Side-chain changes in a nanobody against a HicB family protein

The target is a putative RNase H-like HicB family nuclease, with the sequence: MREYLVIFERAADGGWGAYAPDLPGLGVVGDTREEADTLIREGIALHIAGLHEDGLPIPEPVTTAERIAIAA

The starting nanobody, numbered sequentially rather than by an antibody scheme, is: QVQLQESGGGLVQAGGSLRLSCTTSGFNSNRYFLSWFRQAPGEEREFVGAIIESIGFTDYADSVKGRFTISRDNAKNTFYLQMNSLKTEDTAVYYCAASQLFVGTSLGLRNRKYWGQGTQVTVSS

Computed backbone of the complex, before any changes:
């Protein structure tokens, strides 16, 4: 089982985008956070299936993320 | 109804530059990945790059990074592919596309996306 880091980014107009840093060429956009979550889950599955069909290697999930507090 | 139309293709010498345009209608393009693909004769359509400017997302194929730039004019329903330092390997029909979900594999290309009709770019040596 592989777990990929997903980045969710909120637009100023309230929309949401999502992508996985270790799976280039994949991204989604939704009207809500929940829609973007649904779309990126579908997108990851489709992307992995497409890599298999194309005979390409499946990238290993190597990216992590951390929030770092900075004093103002 | 969603429509996309490419323009700006043509013949250019290697090392040159060309700017393609894609005019969009029938949807709120701020809610879509706006992307470019290309297809050389006898090859499958391949990903070139994509943008959602409203969230700052950009992604480019390794073969074009540093040479190609996607940008958008929010007021005009138009987005662009600026191609610099062109190589003969860049010769292809270029297509613009829009989707809420973007997947750049051949399986993703067969998914339902909105596509333009294509514009030919030919890079001569």
């Amino acid at each position: 089982m592989r777990e990929y880091l997903v980045i969710f980014e909120r637009a100023a107009d309230g929309g949401w985008g999502a992508y996985a840093p270790d799976l280039p060429g994949l991204g989604v956009v939704g009207d809500t956070r929940e829609e973007a979550d649904t779309l990126i889950r579908e997108g990851i599955a489709l992307h992995i299936a497409g890599l298999h069909e194309d005979g390409l290697p499946i990238p290993e999930p190597v990216t992590t993320a951390e929030r770092i507090a900075i004093a103002a | 109804q969603v429509q996309l139309q490419e323009s700006g293709g043509g013949l250019v010498q290697a090392g040159g530059s060309l700017r393609l345009s894609c005019t969009t209608s029938g949807f709120n393009s701020n809610r879509y990945f706006l992307s470019w693909f290309r297809q050389a004769p006898g090859e499958e359509r391949e990903f070139v790059g994509a943008i959602i400017e409203s969230i700052g997302f950009t992604d480019y194929a390794d073969s074009v990074k540093g040479r190609f730039t996607i940008s958008r004019d929010n007021a005009k329903n138009t987005f662009y592919l600026q191609m610099n330092s062109l190589k003969t390997e860049d010769t292809a029909v270029y297509y613009c596309a829009a989707s809420q979900l973007f997947v750049g594999t051949s399986l993703g290309l067969r998914n339902r996306k909105y596509w333009g009709q294509g514009t030919q770019v030919t890079v001569s040596s």

All structures and outcomes here are computed predictions, untested by experiment.

If the binder carried L107F, would its predicted binding get stronger? No, it would weaken instead. In the starting design, our first template, Leu107 of the binder's CDR3 loop rests against Leu46, Ala49 and Gly50 on a target helix. Alanine and glycine leave a shallow surface that leucine can cover. The phenylalanine variant has no reliable pose, so the cause of the loss is unclear, and leucine stays.

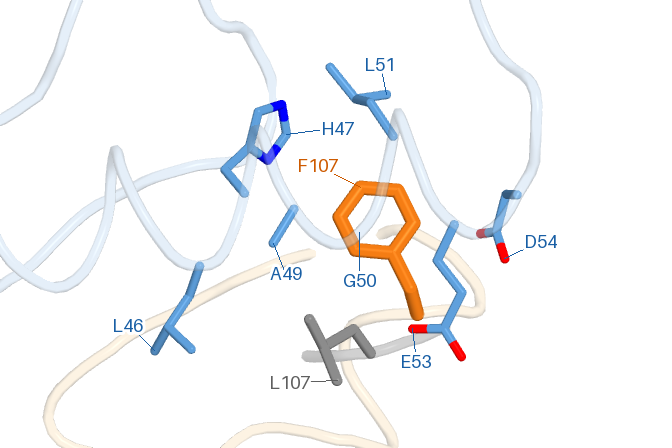
L107F near target Leu46, Ala49 and Gly50, with the old side chain gray, the new one orange and target residues blue. These views use one predicted model apiece and draw its polar contacts as dashes; the text follows the consensus of the predictions, so the two can differ.

Is the S106L variant predicted to bind worse than the template? Yes, it is worse. Binder Ser106 hydrogen-bonds to target Asp54 through both backbone and side chain. The variant cannot be placed with confidence, but leucine has no polar group to offer a carboxylate, which may explain the loss.

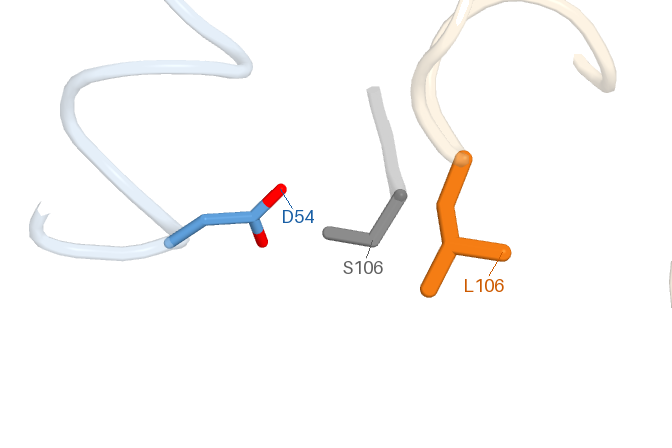
S106L beside target Asp54.

Does F102Q strengthen the modelled binding? No, binding stays about the same. Phe102 in CDR3 lies against target Gly25 and Leu26 and forms a backbone hydrogen bond with Gly27. Glutamine gives up the packing but keeps the bond, while binder Phe57 gains contact with target Gly25. The backbone pairing may therefore matter more than the ring. The template keeps Phe102.

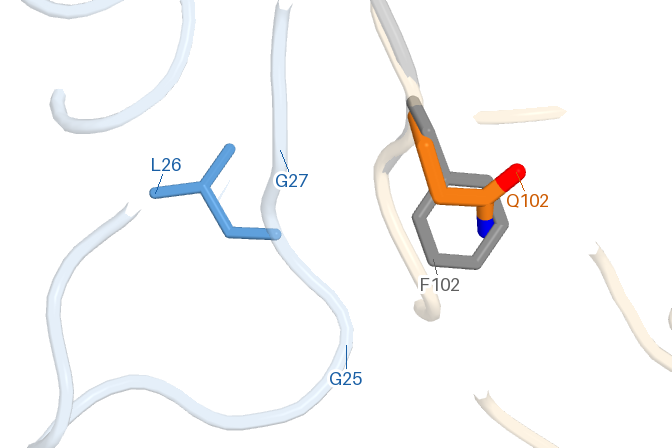
F102Q with target Gly25, Leu26 and Gly27.

What is your best estimate: does G108K strengthen, weaken or preserve binding? It weakens it, by this prediction. Binder Gly108 only grazes target Leu46, and the lysine variant has no dependable pose. CDR3 may need glycine's small size or backbone freedom here, though the contacts do not settle this.

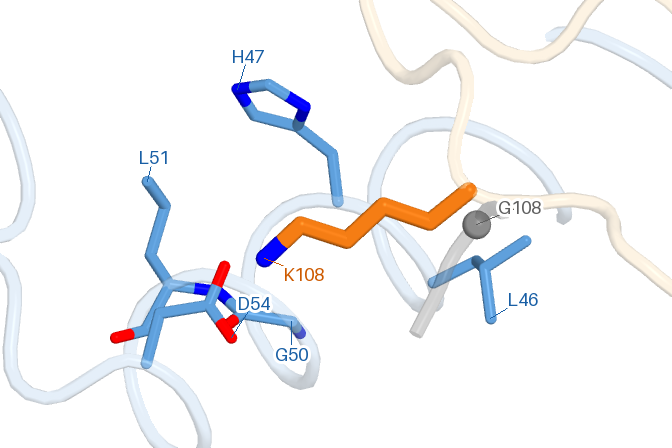
G108K laid onto the earlier pose, near target Leu46, His47 and Gly50.

If the binder carried L107D, would its computed binding get stronger? No, it would weaken instead. Leucine's fit against target Leu46, Ala49 and Gly50 gives way to an uncertain placement. Burying a charge on this nonpolar patch would probably cost aspartate its water without supplying a partner.

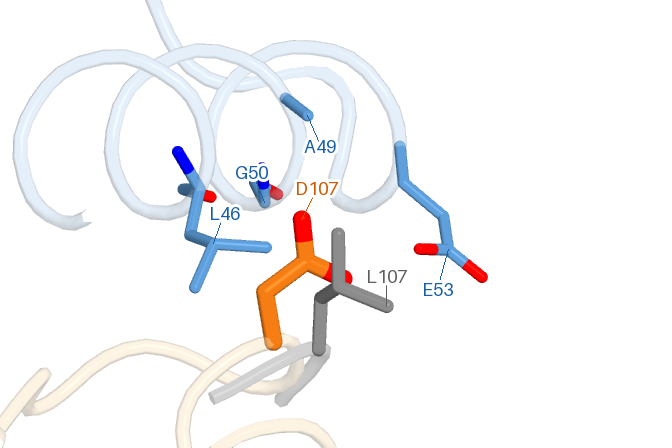
L107D with target Leu46, Ala49, Gly50 and Glu53.

Is the V103K+L107S variant expected to bind worse than the template? Yes, it is worse. Binder Val103 touches target Leu46 and His47, on the same helix that binder Leu107 covers. With both replaced, no clear pose emerges. Losing nonpolar cover on the helix is a plausible cause, but neither change can be blamed alone.

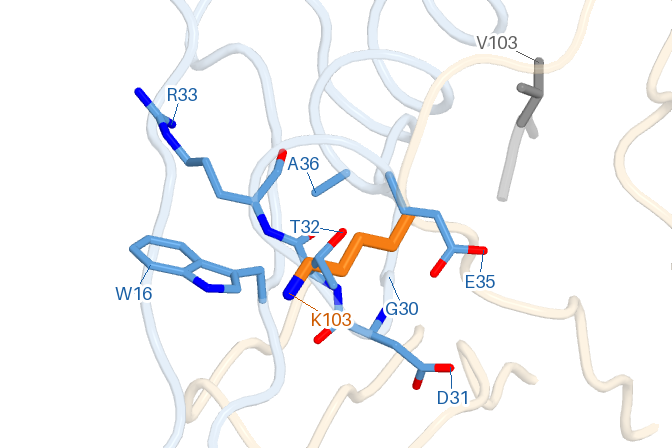
V103K in the variant laid onto the earlier pose, with target Trp16, Asp31, Arg33 and Glu35.

Does F33W strengthen the predicted binding? No, binding gets weaker. Phe33 in the binder's CDR1 sits against Gly27 and Val28 on a target strand. Tryptophan's larger ring may not fit there, although there is no trustworthy pose to confirm it. The starting design remains the template.

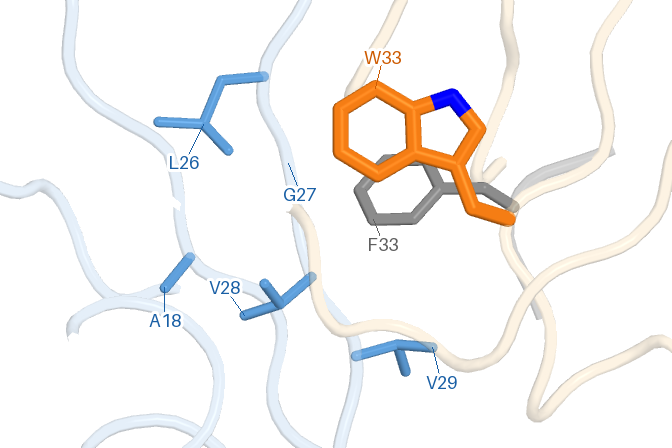
F33W laid onto the earlier pose, near target Gly27, Val28 and Val29.

Would you estimate that L101I strengthens, weakens or preserves binding? It strengthens it, by this prediction. Leu101 in CDR3 contacts target Val28, Glu42 and Gly43, between strand and helix. Isoleucine keeps Val28 and Glu42 and reaches Leu39 in place of Gly43. Branching closer to the backbone seems to fit the same nonpolar bulk better into this groove. L101I joins the template.

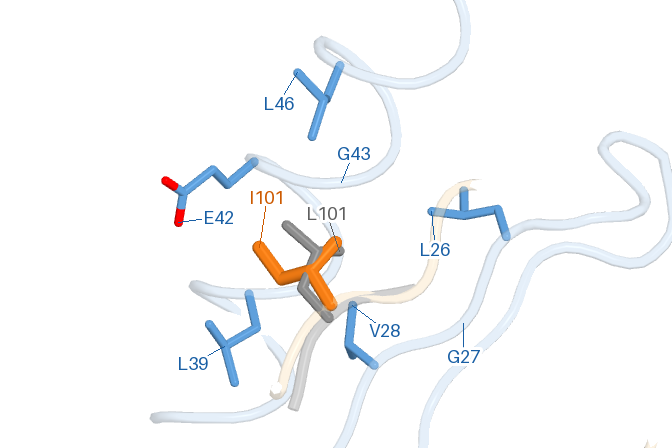
L101I among target Val28, Leu39, Glu42 and Gly43.

If the binder carried F102S+R112H, would its modelled binding get stronger? No, it would weaken instead. Binder Phe102 pairs with the target strand at Gly27, whereas binder Arg112 has no lasting contact with the target. The variant's placement is uncertain. Serine may be too small where glutamine suffices, or Arg112 may support the loop's shape; this step cannot separate the two.

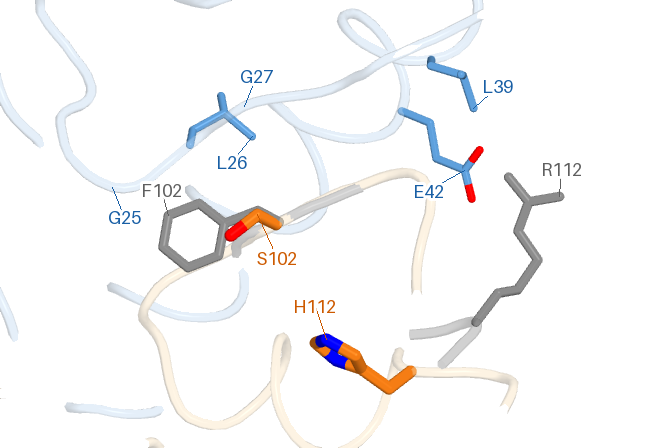
F102S+R112H with target Gly25, Leu26, Gly27, Leu39 and Glu42.

Is the N111P variant predicted to bind worse than the template? Yes, it is far worse. Asn111 in CDR3 leans on target Leu46, and the proline variant finds no convincing pose. Proline restricts the backbone and removes its amide hydrogen, so it may distort the loop well beyond this contact.

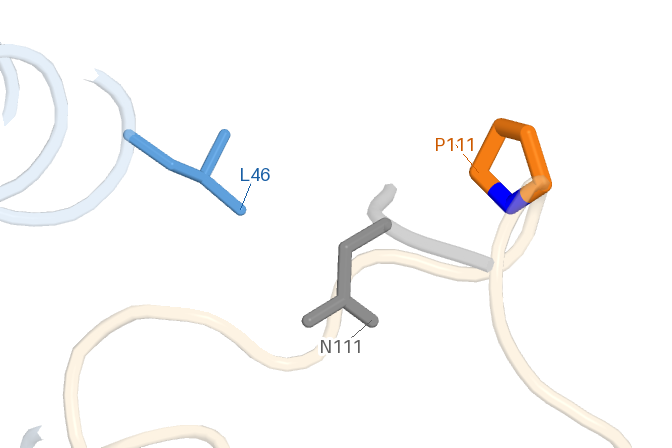
N111P laid onto the earlier pose, beside target Leu46.

Does L107Y strengthen the computed binding? No, binding stays about the same. Tyrosine covers target Leu46, Ala49 and Gly50 just as leucine does, so a ring can fit here. The contacts do not explain why phenylalanine fares worse, and that step uses a template without Ile101. Leu107 is retained.

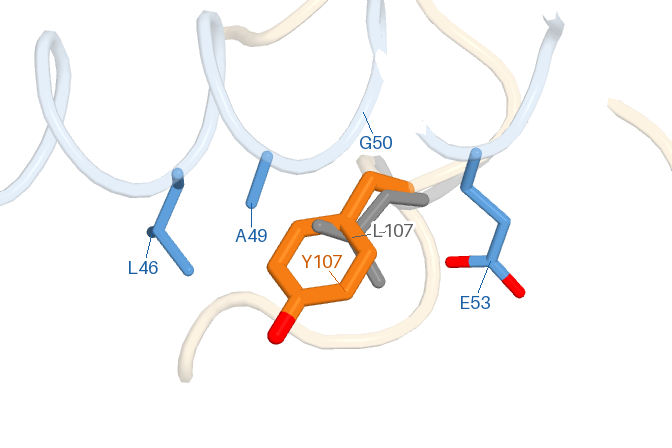
L107Y with target Leu46, Ala49, Gly50 and Glu53.

By your best estimate, does S106Y strengthen, weaken or preserve binding? It weakens it, according to the prediction. Tyrosine touches and hydrogen-bonds to target Asp54, but serine's backbone bond is gone. Binder Leu107 gains target Leu51, and binder Arg110 gains Gly50 and Asp54. Meanwhile binder Val103 loses target Leu46 and His47, and binder Thr105 loses Gly50. The loop appears to shift unfavorably to accommodate tyrosine.

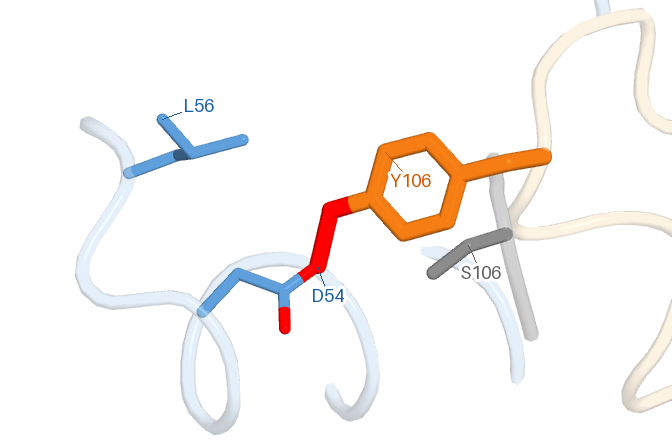
S106Y near target Asp54 and Leu56.

If the binder carried R31K, would its predicted binding get stronger? No, it would weaken instead. Arg31 in CDR1 forms salt bridges with Asp13 and Asp31 in the target's loops. Lysine keeps the bridge to Asp31 but merely touches Asp13, and new packing of binder Gln100 on target Val29 does not compensate. Arginine's broad charged group probably spans the aspartates better than a single amine can.

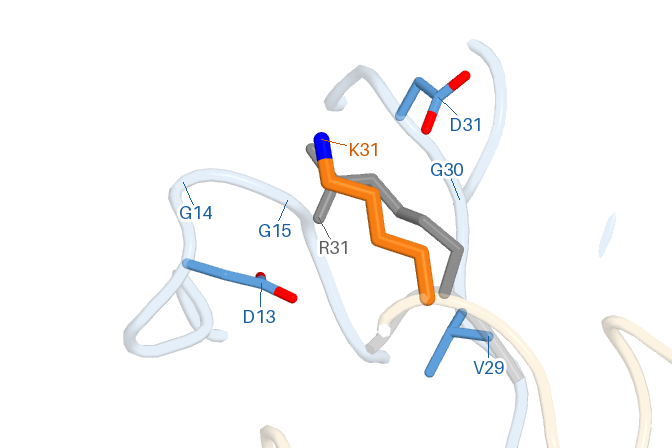
R31K with target Asp13, Val29 and Asp31.

Is the S106H variant expected to bind worse than the template? No, it is equivalent. Histidine loses the backbone bond to target Asp54, but touches and hydrogen-bonds to both Glu53 and Asp54. This looks like an even trade at the acidic end of the helix, and Ser106 stays.

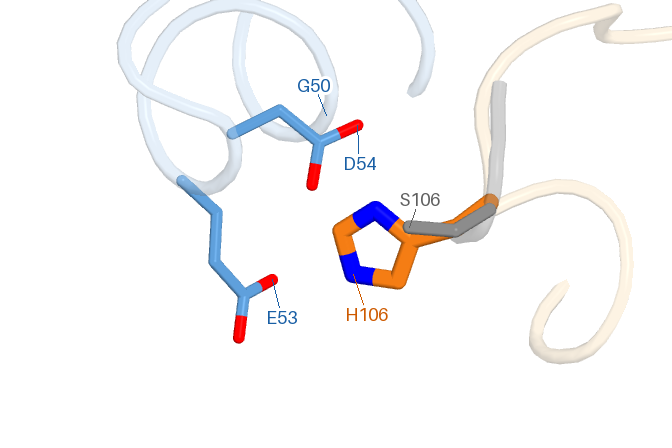
S106H with target Gly50, Glu53 and Asp54.

Does T105P strengthen the modelled binding? No, binding stays about the same. Binder Thr105 rests on target Gly50 and Leu51, while proline makes no consistent contact. Binder Val103 also loses target Leu46, Ser106 loses its backbone bond to target Asp54, and Leu107 exchanges target Ala49 for His47. The contacts do not explain why these losses are tolerated. The template keeps Thr105.

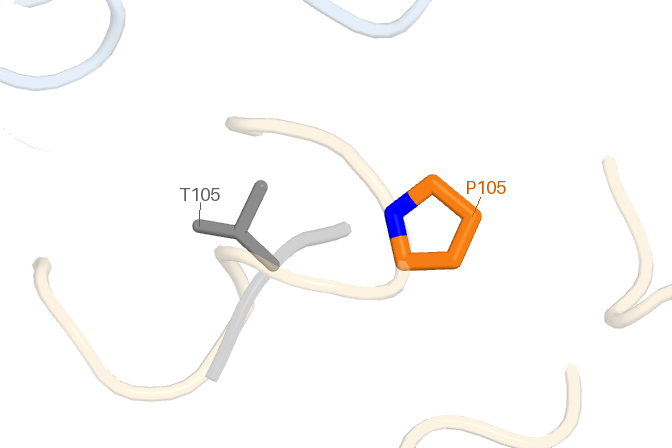
T105P with the old binder laid onto the new pose and no target residue close enough to draw.

Would you expect V103T to strengthen, weaken or preserve binding? It strengthens it, by this computed estimate. Threonine has nearly valine's shape and keeps the packing on target Leu46 and His47, while adding a hydrogen bond to His47. Gaining a polar partner without disturbing the fit is the likely benefit. V103T joins L101I in the template.

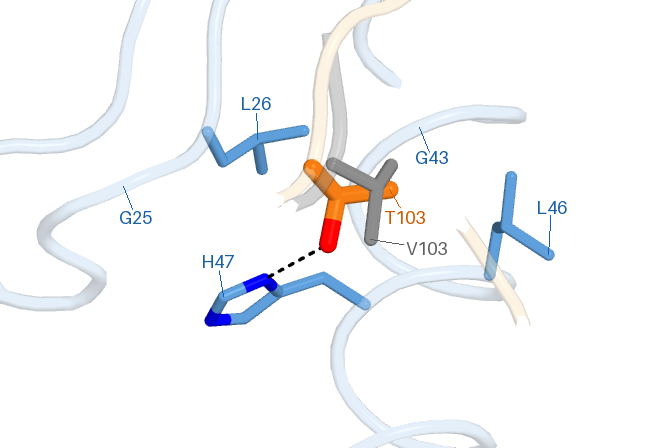
V103T near target Leu46 and His47.

If the binder carried I52S+G104R, would its predicted binding get stronger? Yes, it would get much stronger. Ile52 in CDR2 presses on target Val29, which serine hardly reaches. Arg104 in CDR3 keeps glycine's backbone hydrogen bond with target Gly25 and adds packing there. Elsewhere, binder Arg31 and Ser54 gain hydrogen bonds to target Asp13, binder Phe102 gains contact with Gly25, and binder Thr103 loses its packing on target His47. A smaller residue 52 may let the loops settle toward Asp13, or arginine may improve the fit at Gly25, but neither is tested alone. Both changes are kept.

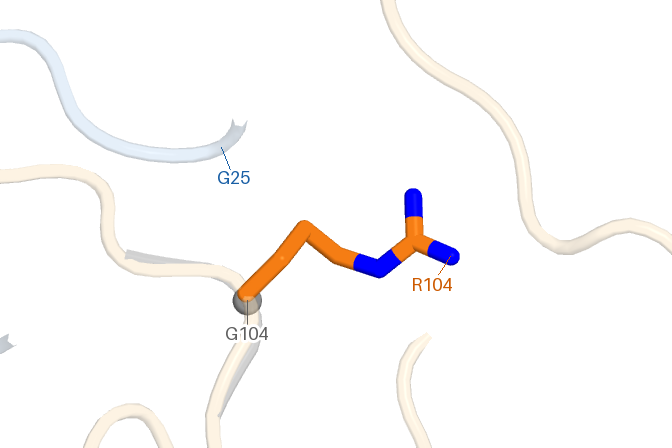
G104R beside target Gly25.

The best design overall carries I52S+L101I+V103T+G104R and is predicted to bind far better than the start, with a confidently modelled interface: QVQLQESGGGLVQAGGSLRLSCTTSGFNSNRYFLSWFRQAPGEEREFVGAISESIGFTDYADSVKGRFTISRDNAKNTFYLQMNSLKTEDTAVYYCAASQIFTRTSLGLRNRKYWGQGTQVTVSS

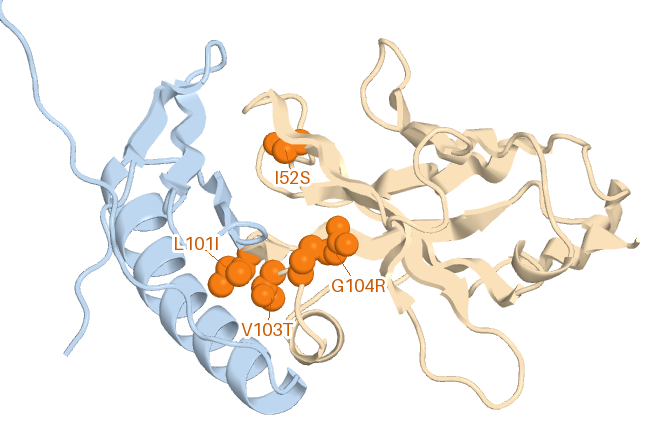
The whole final complex, with the target pale blue, the binder pale orange and side chains that differ from the start as orange spheres.

The predictions favor a binder whose CDR3 pairs with the target's strand while covering the neighboring helix. Binder residues 100, 102 and 104 make backbone hydrogen bonds with target Val29, Gly27 and Gly25 respectively, and Gln100 also bonds to target Glu35. Position 102 accepts phenylalanine or glutamine. Beside this pairing, phenylalanine is preferred to tryptophan at 33, and isoleucine to leucine at 101. Binder Ser52 and Arg104 are favored as a pair.

Along the helix, the predictions favor threonine at 103 to bond with target His47, and leucine or tyrosine at 107 to cover target Leu46, Ala49 and Gly50. The target's acidic residues call for polar partners: arginine at binder position 31 for Asp13 and Asp31, and serine or histidine at 106 for Asp54. Binder Arg110 also bridges to target Glu53, though no step varies it.

The changes to avoid, by these predictions, are lysine at 31 or 108, tryptophan at 33, leucine or tyrosine at 106, aspartate or phenylalanine at 107, the pairs V103K+L107S and F102S+R112H, and above all proline at 111.